# Nanobody variants against a DUF7148 domain-containing protein

The target was a DUF7148 domain-containing protein from fabids.

Target sequence: MAVPVAKASAGNYGPTDDAEDGVSLGTMVLPLNTDLQRFESLLFQWANSLCQGANLPLPVPLRVDKIPGGARLGFITVGDGKTEVLVYIDCLVFPATDNSAPIFRAIRNGPLKDKEPPGEPRIMRSLLGALKKSVEIASV

Starting nanobody, numbered sequentially along the chain: EVQLVESGGGLVQAGGSLRLFCAASGFTLSEYATAWLRQAPGKRREWVALITNSGNTHYADSVKDRFTISRDNAKNTVSLQMNSLKPEDTAIYFCARIDEAGRKLWGQGTQVTVSS

This is the structural model for those sequences.
């Protein structure tokens, strides 16, 4: 028994609770034949490679966290030897509905969400390339 | 048991003041950033004030110079002093702990109502 279930005040985690509060950075309609589990996995692999700095130097360090529906890219701020993430980009996959194909959304969120973090345009360009590749790979 | 509890909300006349408190149990507030957010009926939840783990403070433009966020490490609380209150400050105010991954732990909220 790992976590008490009775905590009503415990934080809610998930893209649907935070997504409506965030700033949309873009959307992409995914083909109906997209293998969404595979697409999410490829997206997380891209996020990890970005945070390791393999192909894209960025002005601030990032961390990646897996979240329901996708990945979170946290912009790391260091103060007095401690790290914080006060703005982040959620890269989220929403499954198809009766009236909609699956949708990818990139959403900036966090308490400092109203100001563009350093390196965001480079990240978004890299994301676009990764999305196009991931759609090709995740076609069923 | 990890939780946040807000208090200090109520009804106040425009131009008045209120002080909100956020008490933490089960963890140390100074190890995290802590924010106050608010939500009026029919509106998006908006950021109000932030104190970082290092003690730096940030404010939304709409409340700058009227609201002051502070942390009392001995009591493990964060407070929000709200002066010169306006009817548009009417909302439910939430305290949130923000961890190193940006995850929020929310309190239940406290209602602030400013009458003209």
């Amino acid at each position: 028994m790992a976590v008490p279930v009775a905590k009503a005040s415990a934080g809610n985690y998930g893209p649907t609770d935070d997504a409506e509060d965030g700033v949309s950075l873009g959307t992409m309609v995914l083909p109906l034949n997209t293998d969404l589990q595979r697409f999410e996995s490829l997206l997380f692999q891209w996020a990890n490679s970005l945070c390791q700095g393999a192909n894209l130097p960025l002005p601030v360090p990032l961390r990646v966290d897996k979240i329901p529906g996708g990945a979170r890219l946290g912009f790391i701020t260091v103060g007095d030897g401690k790290t914080e993430v006060l703005v982040y980009i959620d890269c989220l996959v929403f499954p198809a509905t009766d009236n909609s194909a699956p949708i990818f959304r990139a959403i900036r969120n966090g308490p400092l969400k109203d100001k563009e973090p350093p390196g965001e345009p480079r990240i978004m360009r890299s994301l676009l390339g990764a999305l196009k590749k991931s759609v090709e790979i995740a076609s069923v | 048991e990890v939780q946040l509890v807000e208090s200090g909300g109520g009804l106040v006349q425009a131009g008045g003041s209120l002080r909100l408190f956020c008490a933490a149990s089960g963890f140390t507030l100074s190890e995290y950033a802590t924010a106050w957010l608010r939500q009026a009926p029919g509106k998006r939840r908006e950021w109000v004030a932030l104190i970082t783990n290092s003690g730096n403070t940030h404010y939304a433009d709409s409340v700058k110079d009227r609201f002051t966020i502070s942390r009392d490490n001995a009591k493990n609380t964060v407070s929000l002093q709200m002066n010169s209150l306006k009817p548009e400050d009417t909302a439910i105010y939430f305290c949130a702990r923000i961890d190193e991954a940006g995850r929020k732990l929310w309190g239940q909220g406290t209602q602030v109502t400013v009458s003209s």

All structures were computer models, and the effects on binding were predicted from them rather than measured.

## 1. A101->N

The replacement A101->N in CDR3 lowered the predicted affinity. Alanine had made a backbone hydrogen bond to target R72, whereas the asparagine variant could not be placed reliably on the target. Asparagine has the same backbone groups, so that bond alone did not explain the result. The starting design remained the baseline.

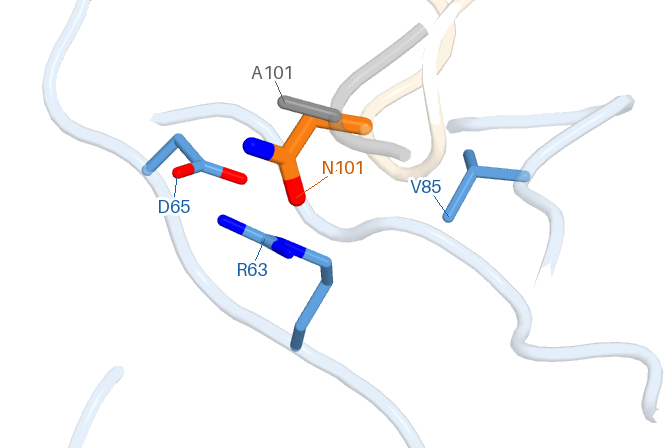
A101->N laid onto the earlier pose near target R63, D65 and V85, with the old side chain gray, the new one orange and target residues blue. Dashes in these pictures mark polar contacts in a single prediction; only those that persist from model to model count as bonds in the text.

## 2. D99->L

With D99->L, also in CDR3, predicted affinity was lower than for the baseline. The aspartate had only grazed target V85, yet the leucine variant had no dependable binding pose. So little direct contact was at stake that the aspartate may have mattered more for the shape or solvation of its own loop, and it was retained.

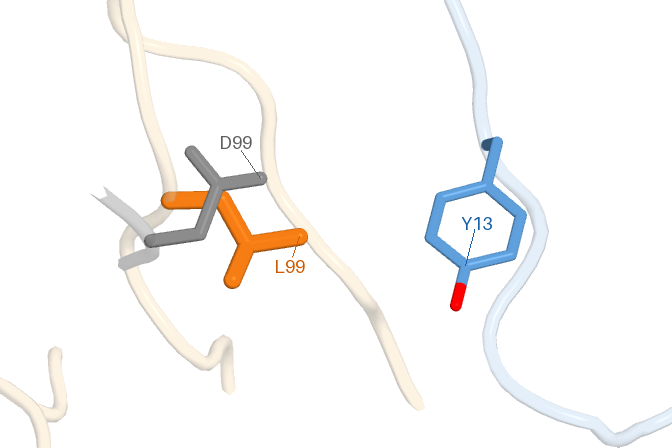
D99->L, shown with target Y13.

## 3. I98->W

Predicted affinity fell when I98->W was tried at the base of CDR3. Isoleucine had rested against target P111, a natural pairing of an aliphatic side chain with a nonpolar ring. Tryptophan left the orientation of the nanobody uncertain. It is hydrophobic too, but its rigid indole probably needed more room than this spot offered, and the baseline kept I98.

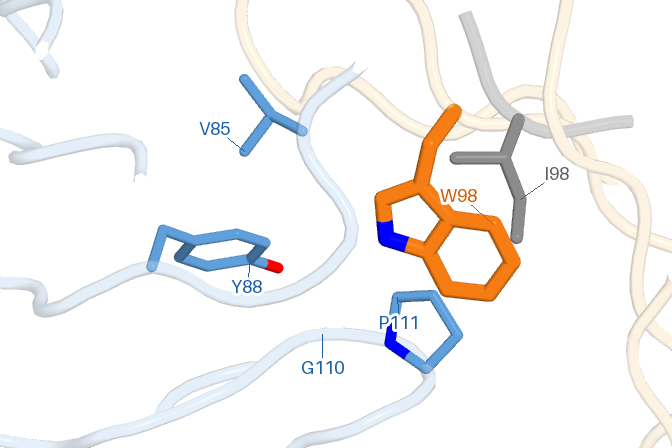
I98->W among target V85, Y88, G110 and P111.

## 4. E31->D + L50->A

Together, E31->D in CDR1 and L50->A in CDR2 gave higher predicted affinity, and the pair became part of the baseline. Binder E31 had made no consistent contact, while the shorter D31 formed a salt bridge with target K82. Binder L50 had lain against target L86 and P111, and alanine kept only the contact with the proline.

The aspartate may have held its charge in a better place for the lysine, and the smaller residue at position 50 may have let the surfaces settle together more easily. Neither replacement was tried alone, so the gain could not be assigned to one of them.

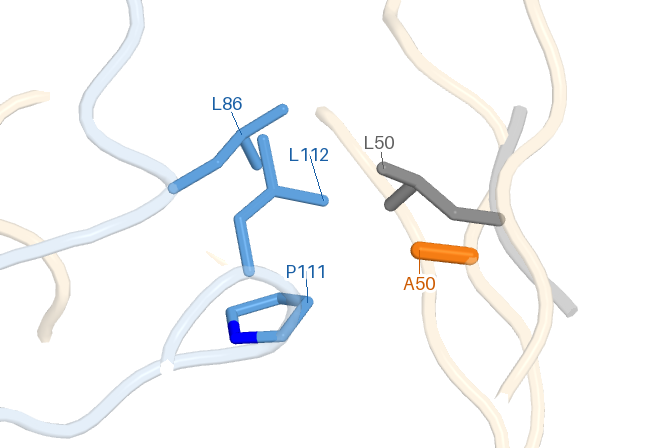
L50->A beside target L86, P111 and L112.

## 5. E100->S

The CDR3 replacement E100->S came out lower in predicted affinity and was dropped. Glutamate had made only glancing contacts with target R63, T83, E84 and V85, while serine formed a hydrogen bond to target R63. The contacts alone did not account for the decline. One possibility was that a negative charge near the arginine, even loosely held, was worth more than a neutral hydrogen bond.

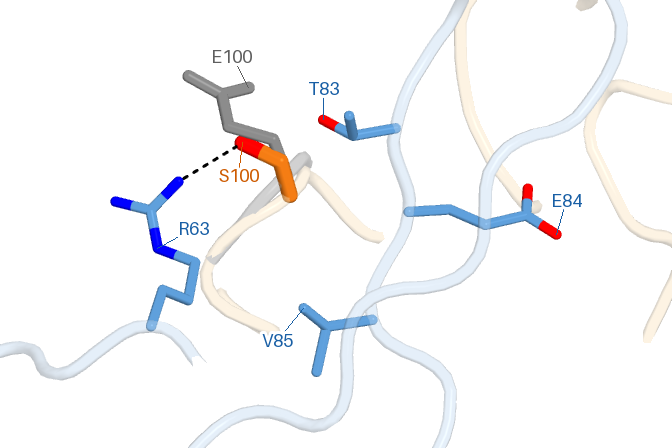
E100->S with target R63, T83, E84 and V85.

## 6. A101->Y

A101->Y raised the predicted affinity and was carried forward. In the baseline of the time, alanine had sat against target D65, and tyrosine extended that contact to target R63 as well. The pose shifted with it. Binder E100 gained packing and a backbone hydrogen bond with target R63, and binder R103 gained a salt bridge to target D65, while the salt bridge from framework R45 to target D21 was lost.

An aromatic ring offers a broad face for an arginine to lie along, which neither alanine nor the asparagine of trial 1 could supply. The closer engagement of CDR3 as a whole appeared to outweigh the lost framework contact.

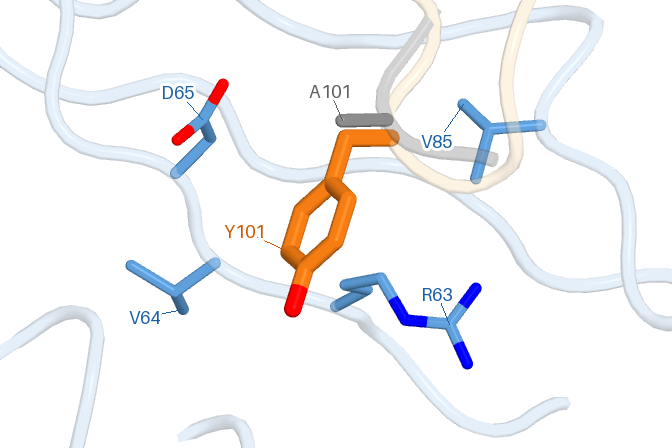
A101->Y next to target R63, V64, D65 and V85.

## 7. T52->Y

Predicted affinity was much lower with T52->Y in CDR2. Threonine had just brushed target E84 and L86 in the baseline, and the tyrosine variant yielded no convincing complex. Light contact need not mean spare room: a large ring here may have held CDR2 away from the target. The threonine stayed.

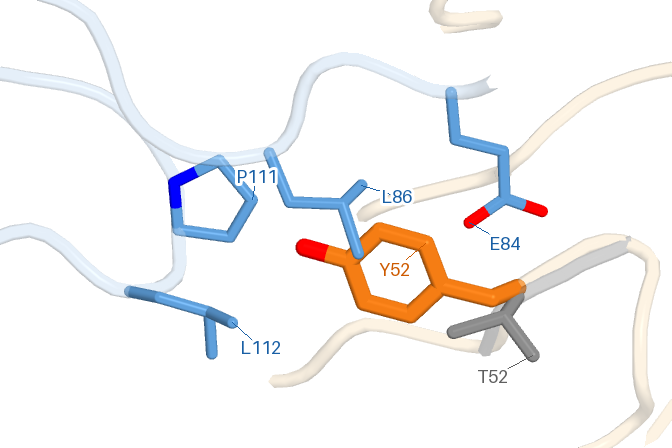
T52->Y superimposed on the earlier pose, with target E84, L86, P111 and L112.

## 8. E100->N + G102->M

Combining E100->N and G102->M in CDR3 lowered the predicted affinity sharply, and neither was kept. Binder E100 had leaned on target R63 and made a backbone hydrogen bond to it, while binder G102 had made one to target R72. No trustworthy pose emerged for the variant.

The pair removed a charge beside an arginine and added a side chain where there had been none. Glycine allows close approach and backbone angles that other residues resist, so either replacement could have disturbed the loop.

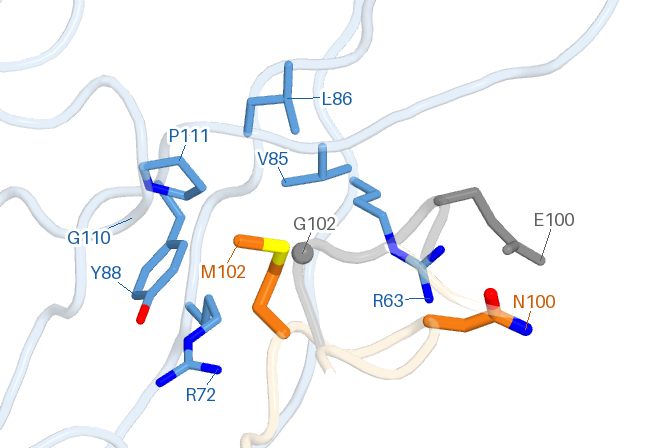
E100->N + G102->M, with target residues including R63, R72, V85 and Y88.

## 9. D99->V + R103->H

The variant carrying D99->V + R103->H had far lower predicted affinity than the baseline and was set aside. Binder D99 had been in marginal contact with target V85, and binder R103 had supplied the salt bridge to target D65. The new contacts could not be read because the pose was uncertain.

Histidine is shorter than arginine and mostly neutral, making it an unlikely substitute in that bridge. However, a hydrophobic residue at position 99 had already been unfavorable in trial 2, so valine may have shared the responsibility.

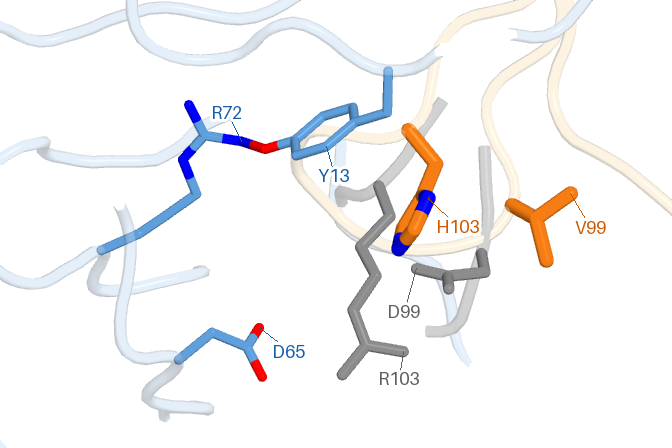
D99->V + R103->H near target Y13, D65 and R72.

## 10. E100->I + G102->F

A large drop in predicted affinity followed E100->I + G102->F, leaving the baseline unchanged. The original residues had made backbone hydrogen bonds to target R63 and R72, respectively, and the variant found no well-defined place on the target. As in trial 8, the acid and the glycine were removed together. Two bulky hydrophobic residues plausibly fitted poorly against this charged surface, but their separate costs were unknown.

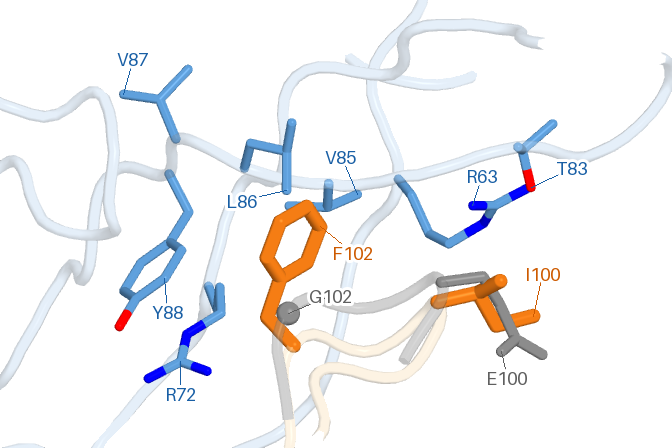
E100->I + G102->F laid onto the earlier pose, with target residues including R63, R72, T83 and Y88.

## 11. T52->H

T52->H made the predicted affinity much lower and was not adopted. In place of threonine's faint contacts with target E84 and L86, there was no reliable interface to inspect. Histidine and tyrosine differ considerably in chemistry, but both carry a ring and take more space than threonine. Their similar outcomes suggested a limit on size or shape at this position.

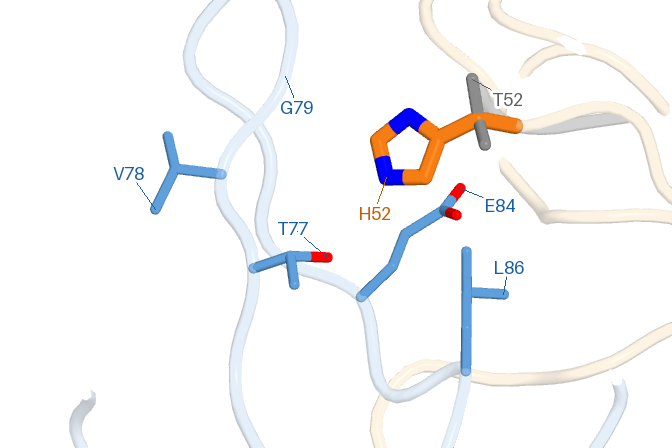
T52->H among target T77, V78, G79, E84 and L86.

## 12. D31->Y + A33->K

In CDR1, D31->Y + A33->K produced far lower predicted affinity, so the baseline stood. Binder D31 had formed the salt bridge with target K82, and binder A33 had lain just within reach of target E84 and L86. The variant's binding mode was unresolved.

Tyrosine could not replace the aspartate's charge. Lysine might in principle have paired with target E84, but it may have been too long for the space around the alanine. The trial did not separate these effects.

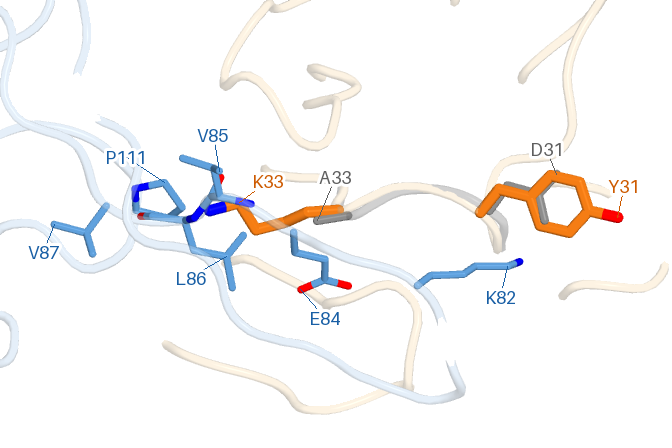
D31->Y + A33->K overlaid on the earlier pose, with target residues including K82, E84 and L86.

## 13. N53->I

Predicted affinity was higher with N53->I in CDR2, and this variant became the baseline. Asparagine had packed against target E84 and made both a backbone and a side-chain hydrogen bond to it. Isoleucine gave up the side-chain bond, kept the backbone bond and the packing, and also reached target K82. The pose shifted, and binder S54 gained a hydrogen bond to target D80.

Lysine and glutamate have nonpolar stems beneath their charged tips, and isoleucine probably made use of those. An exposed hydrogen bond competes with water, so surrendering it may have cost little.

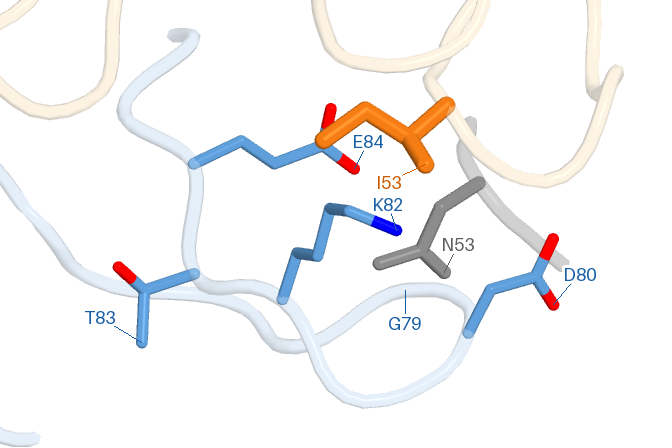
N53->I beside target G79, D80, K82, T83 and E84.

## 14. G102->Y

On its own, G102->Y gave much lower predicted affinity, and glycine was retained. Its backbone hydrogen bond to target R72 had tied CDR3 to a target strand, whereas the tyrosine variant had no credible docked arrangement. This trial isolated position 102, which trials 8 and 10 had not. All three were consistent with a need for glycine's small size or backbone freedom, although only large substitutes were tried.

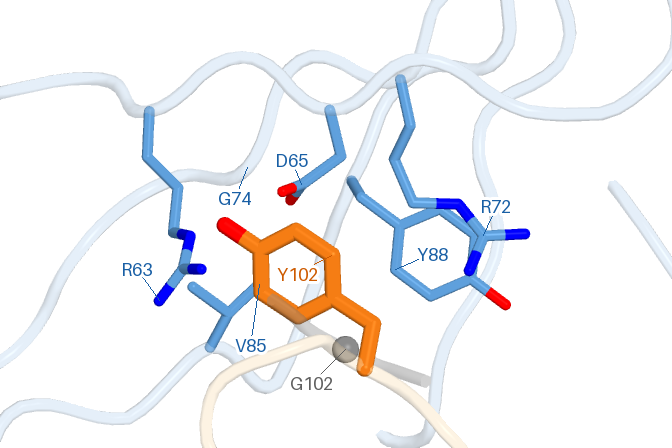
G102->Y with target R63, D65, R72, G74, V85 and Y88.

## 15. A33->W + Y101->E

Pairing A33->W in CDR1 with Y101->E in CDR3 took the predicted affinity far below the baseline, and both were discarded. Alanine had skimmed target E84 and L86, and tyrosine had covered target R63 and D65. The variant could not be positioned with any certainty.

Glutamate might have attracted target R63, but it removed the aromatic surface and brought a like charge toward target D65. Tryptophan may also have crowded position 33, so either replacement could have been responsible.

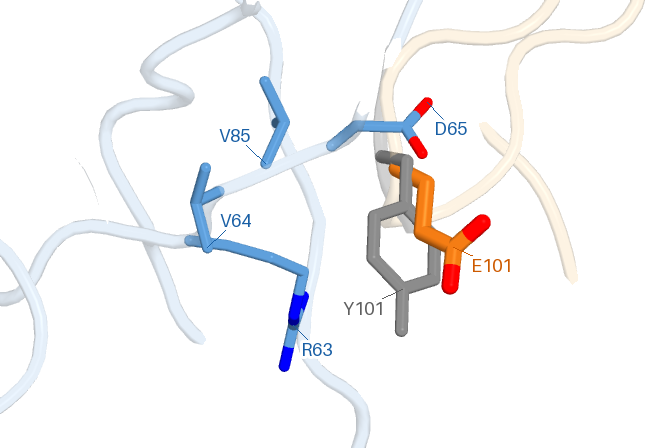
Y101->E laid onto the earlier pose near target R63, V64, D65 and V85.

## 16. I53->E

Predicted affinity fell steeply with I53->E, so isoleucine stayed. It had lain against target K82 and E84 while making a backbone hydrogen bond to the latter, and glutamate gave no clear pose. Although the lysine offered a possible partner, target D80 and E84 were nearby. Repulsion from those acids would explain why both neutral residues, asparagine and isoleucine, fared better here.

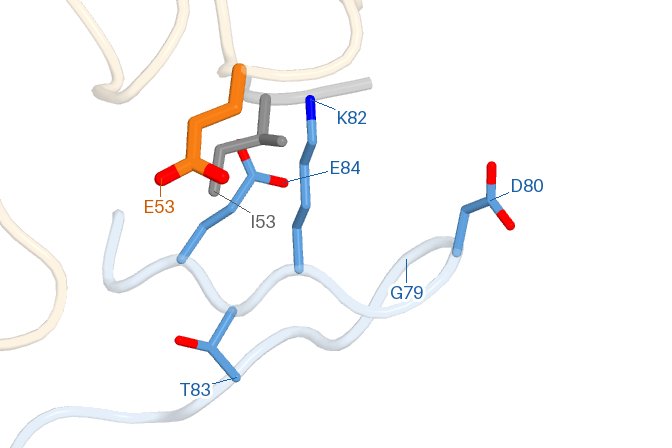
I53->E among target G79, D80, K82, T83 and E84.

## 17. E100->D + L105->D

The CDR3 pair E100->D + L105->D left the predicted affinity essentially unchanged, and the baseline was kept. Binder D100 preserved the packing and backbone hydrogen bond with target R63, added a salt bridge to it, and both touched and hydrogen-bonded to target T83. Binder L105 had rested on target A8, but aspartate there found no lasting partner. The hydrogen bond from binder K104 to target Y88 also disappeared. Gains at position 100 may have offset losses farther along the loop, though neither replacement was tested separately.

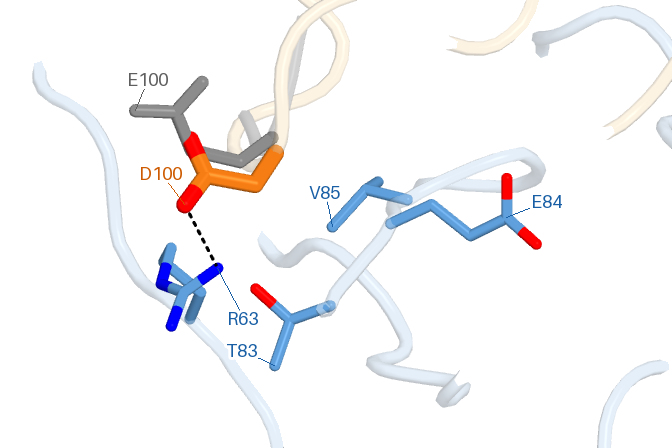
E100->D with target R63, T83, E84 and V85.

## The resulting design

The best design overall was the baseline from trial 13, carrying E31->D + L50->A + N53->I + A101->Y. Its predicted affinity was far higher than that of the starting nanobody, and its interface was modelled with confidence.

Final sequence: EVQLVESGGGLVQAGGSLRLFCAASGFTLSDYATAWLRQAPGKRREWVAAITISGNTHYADSVKDRFTISRDNAKNTVSLQMNSLKPEDTAIYFCARIDEYGRKLWGQGTQVTVSS

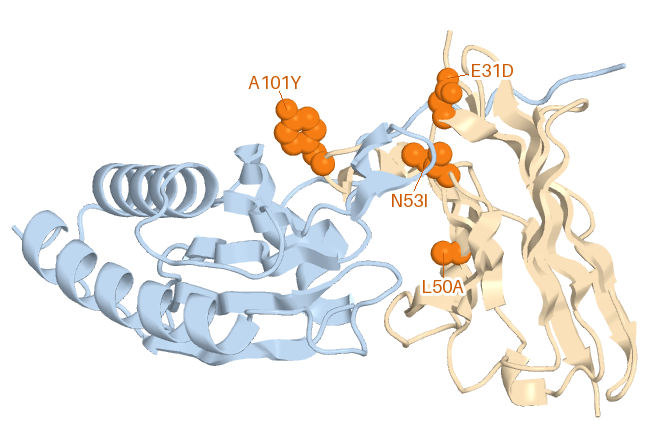
The whole final complex, with the target pale blue, the binder pale orange and the side chains that differ from the start as orange spheres.

## What this target wanted from a binder

In CDR3, the predictions favored a loop fitted closely to the target's charged strand residues. That meant an acid at position 100 beside target R63, tyrosine at 101 across target R63 and D65, glycine at 102 for the backbone bond to target R72, and arginine at 103 paired with target D65. Binder K104 added a salt bridge to target D18 and a hydrogen bond to target Y88, while binder L105 covered target A8.

Around target D80, K82 and E84, the favored combination was aspartate at binder position 31, nonpolar isoleucine at 53 and hydrogen-bonding serine at 54, with compact T52 against target L86. Target P111 was met by nonpolar binder residues W47, A50 and I98. Framework W47 also hydrogen-bonded to target N109 and the backbone of target G110. The support for binder D31 and A50 applied to them as a pair.

The predictions disfavored rings at binder positions 52 and 102, tryptophan at 98, leucine at 99, serine at 100, asparagine at 101 and a negative charge at 53. Large residues at 33 and the loss of R103 were also suspect, though tested only alongside other replacements. Added nonpolar surface was favored where it could lie along the target's charged side chains, at 53 and 101, while lightly contacting positions such as 52 and 99 were best left as they were.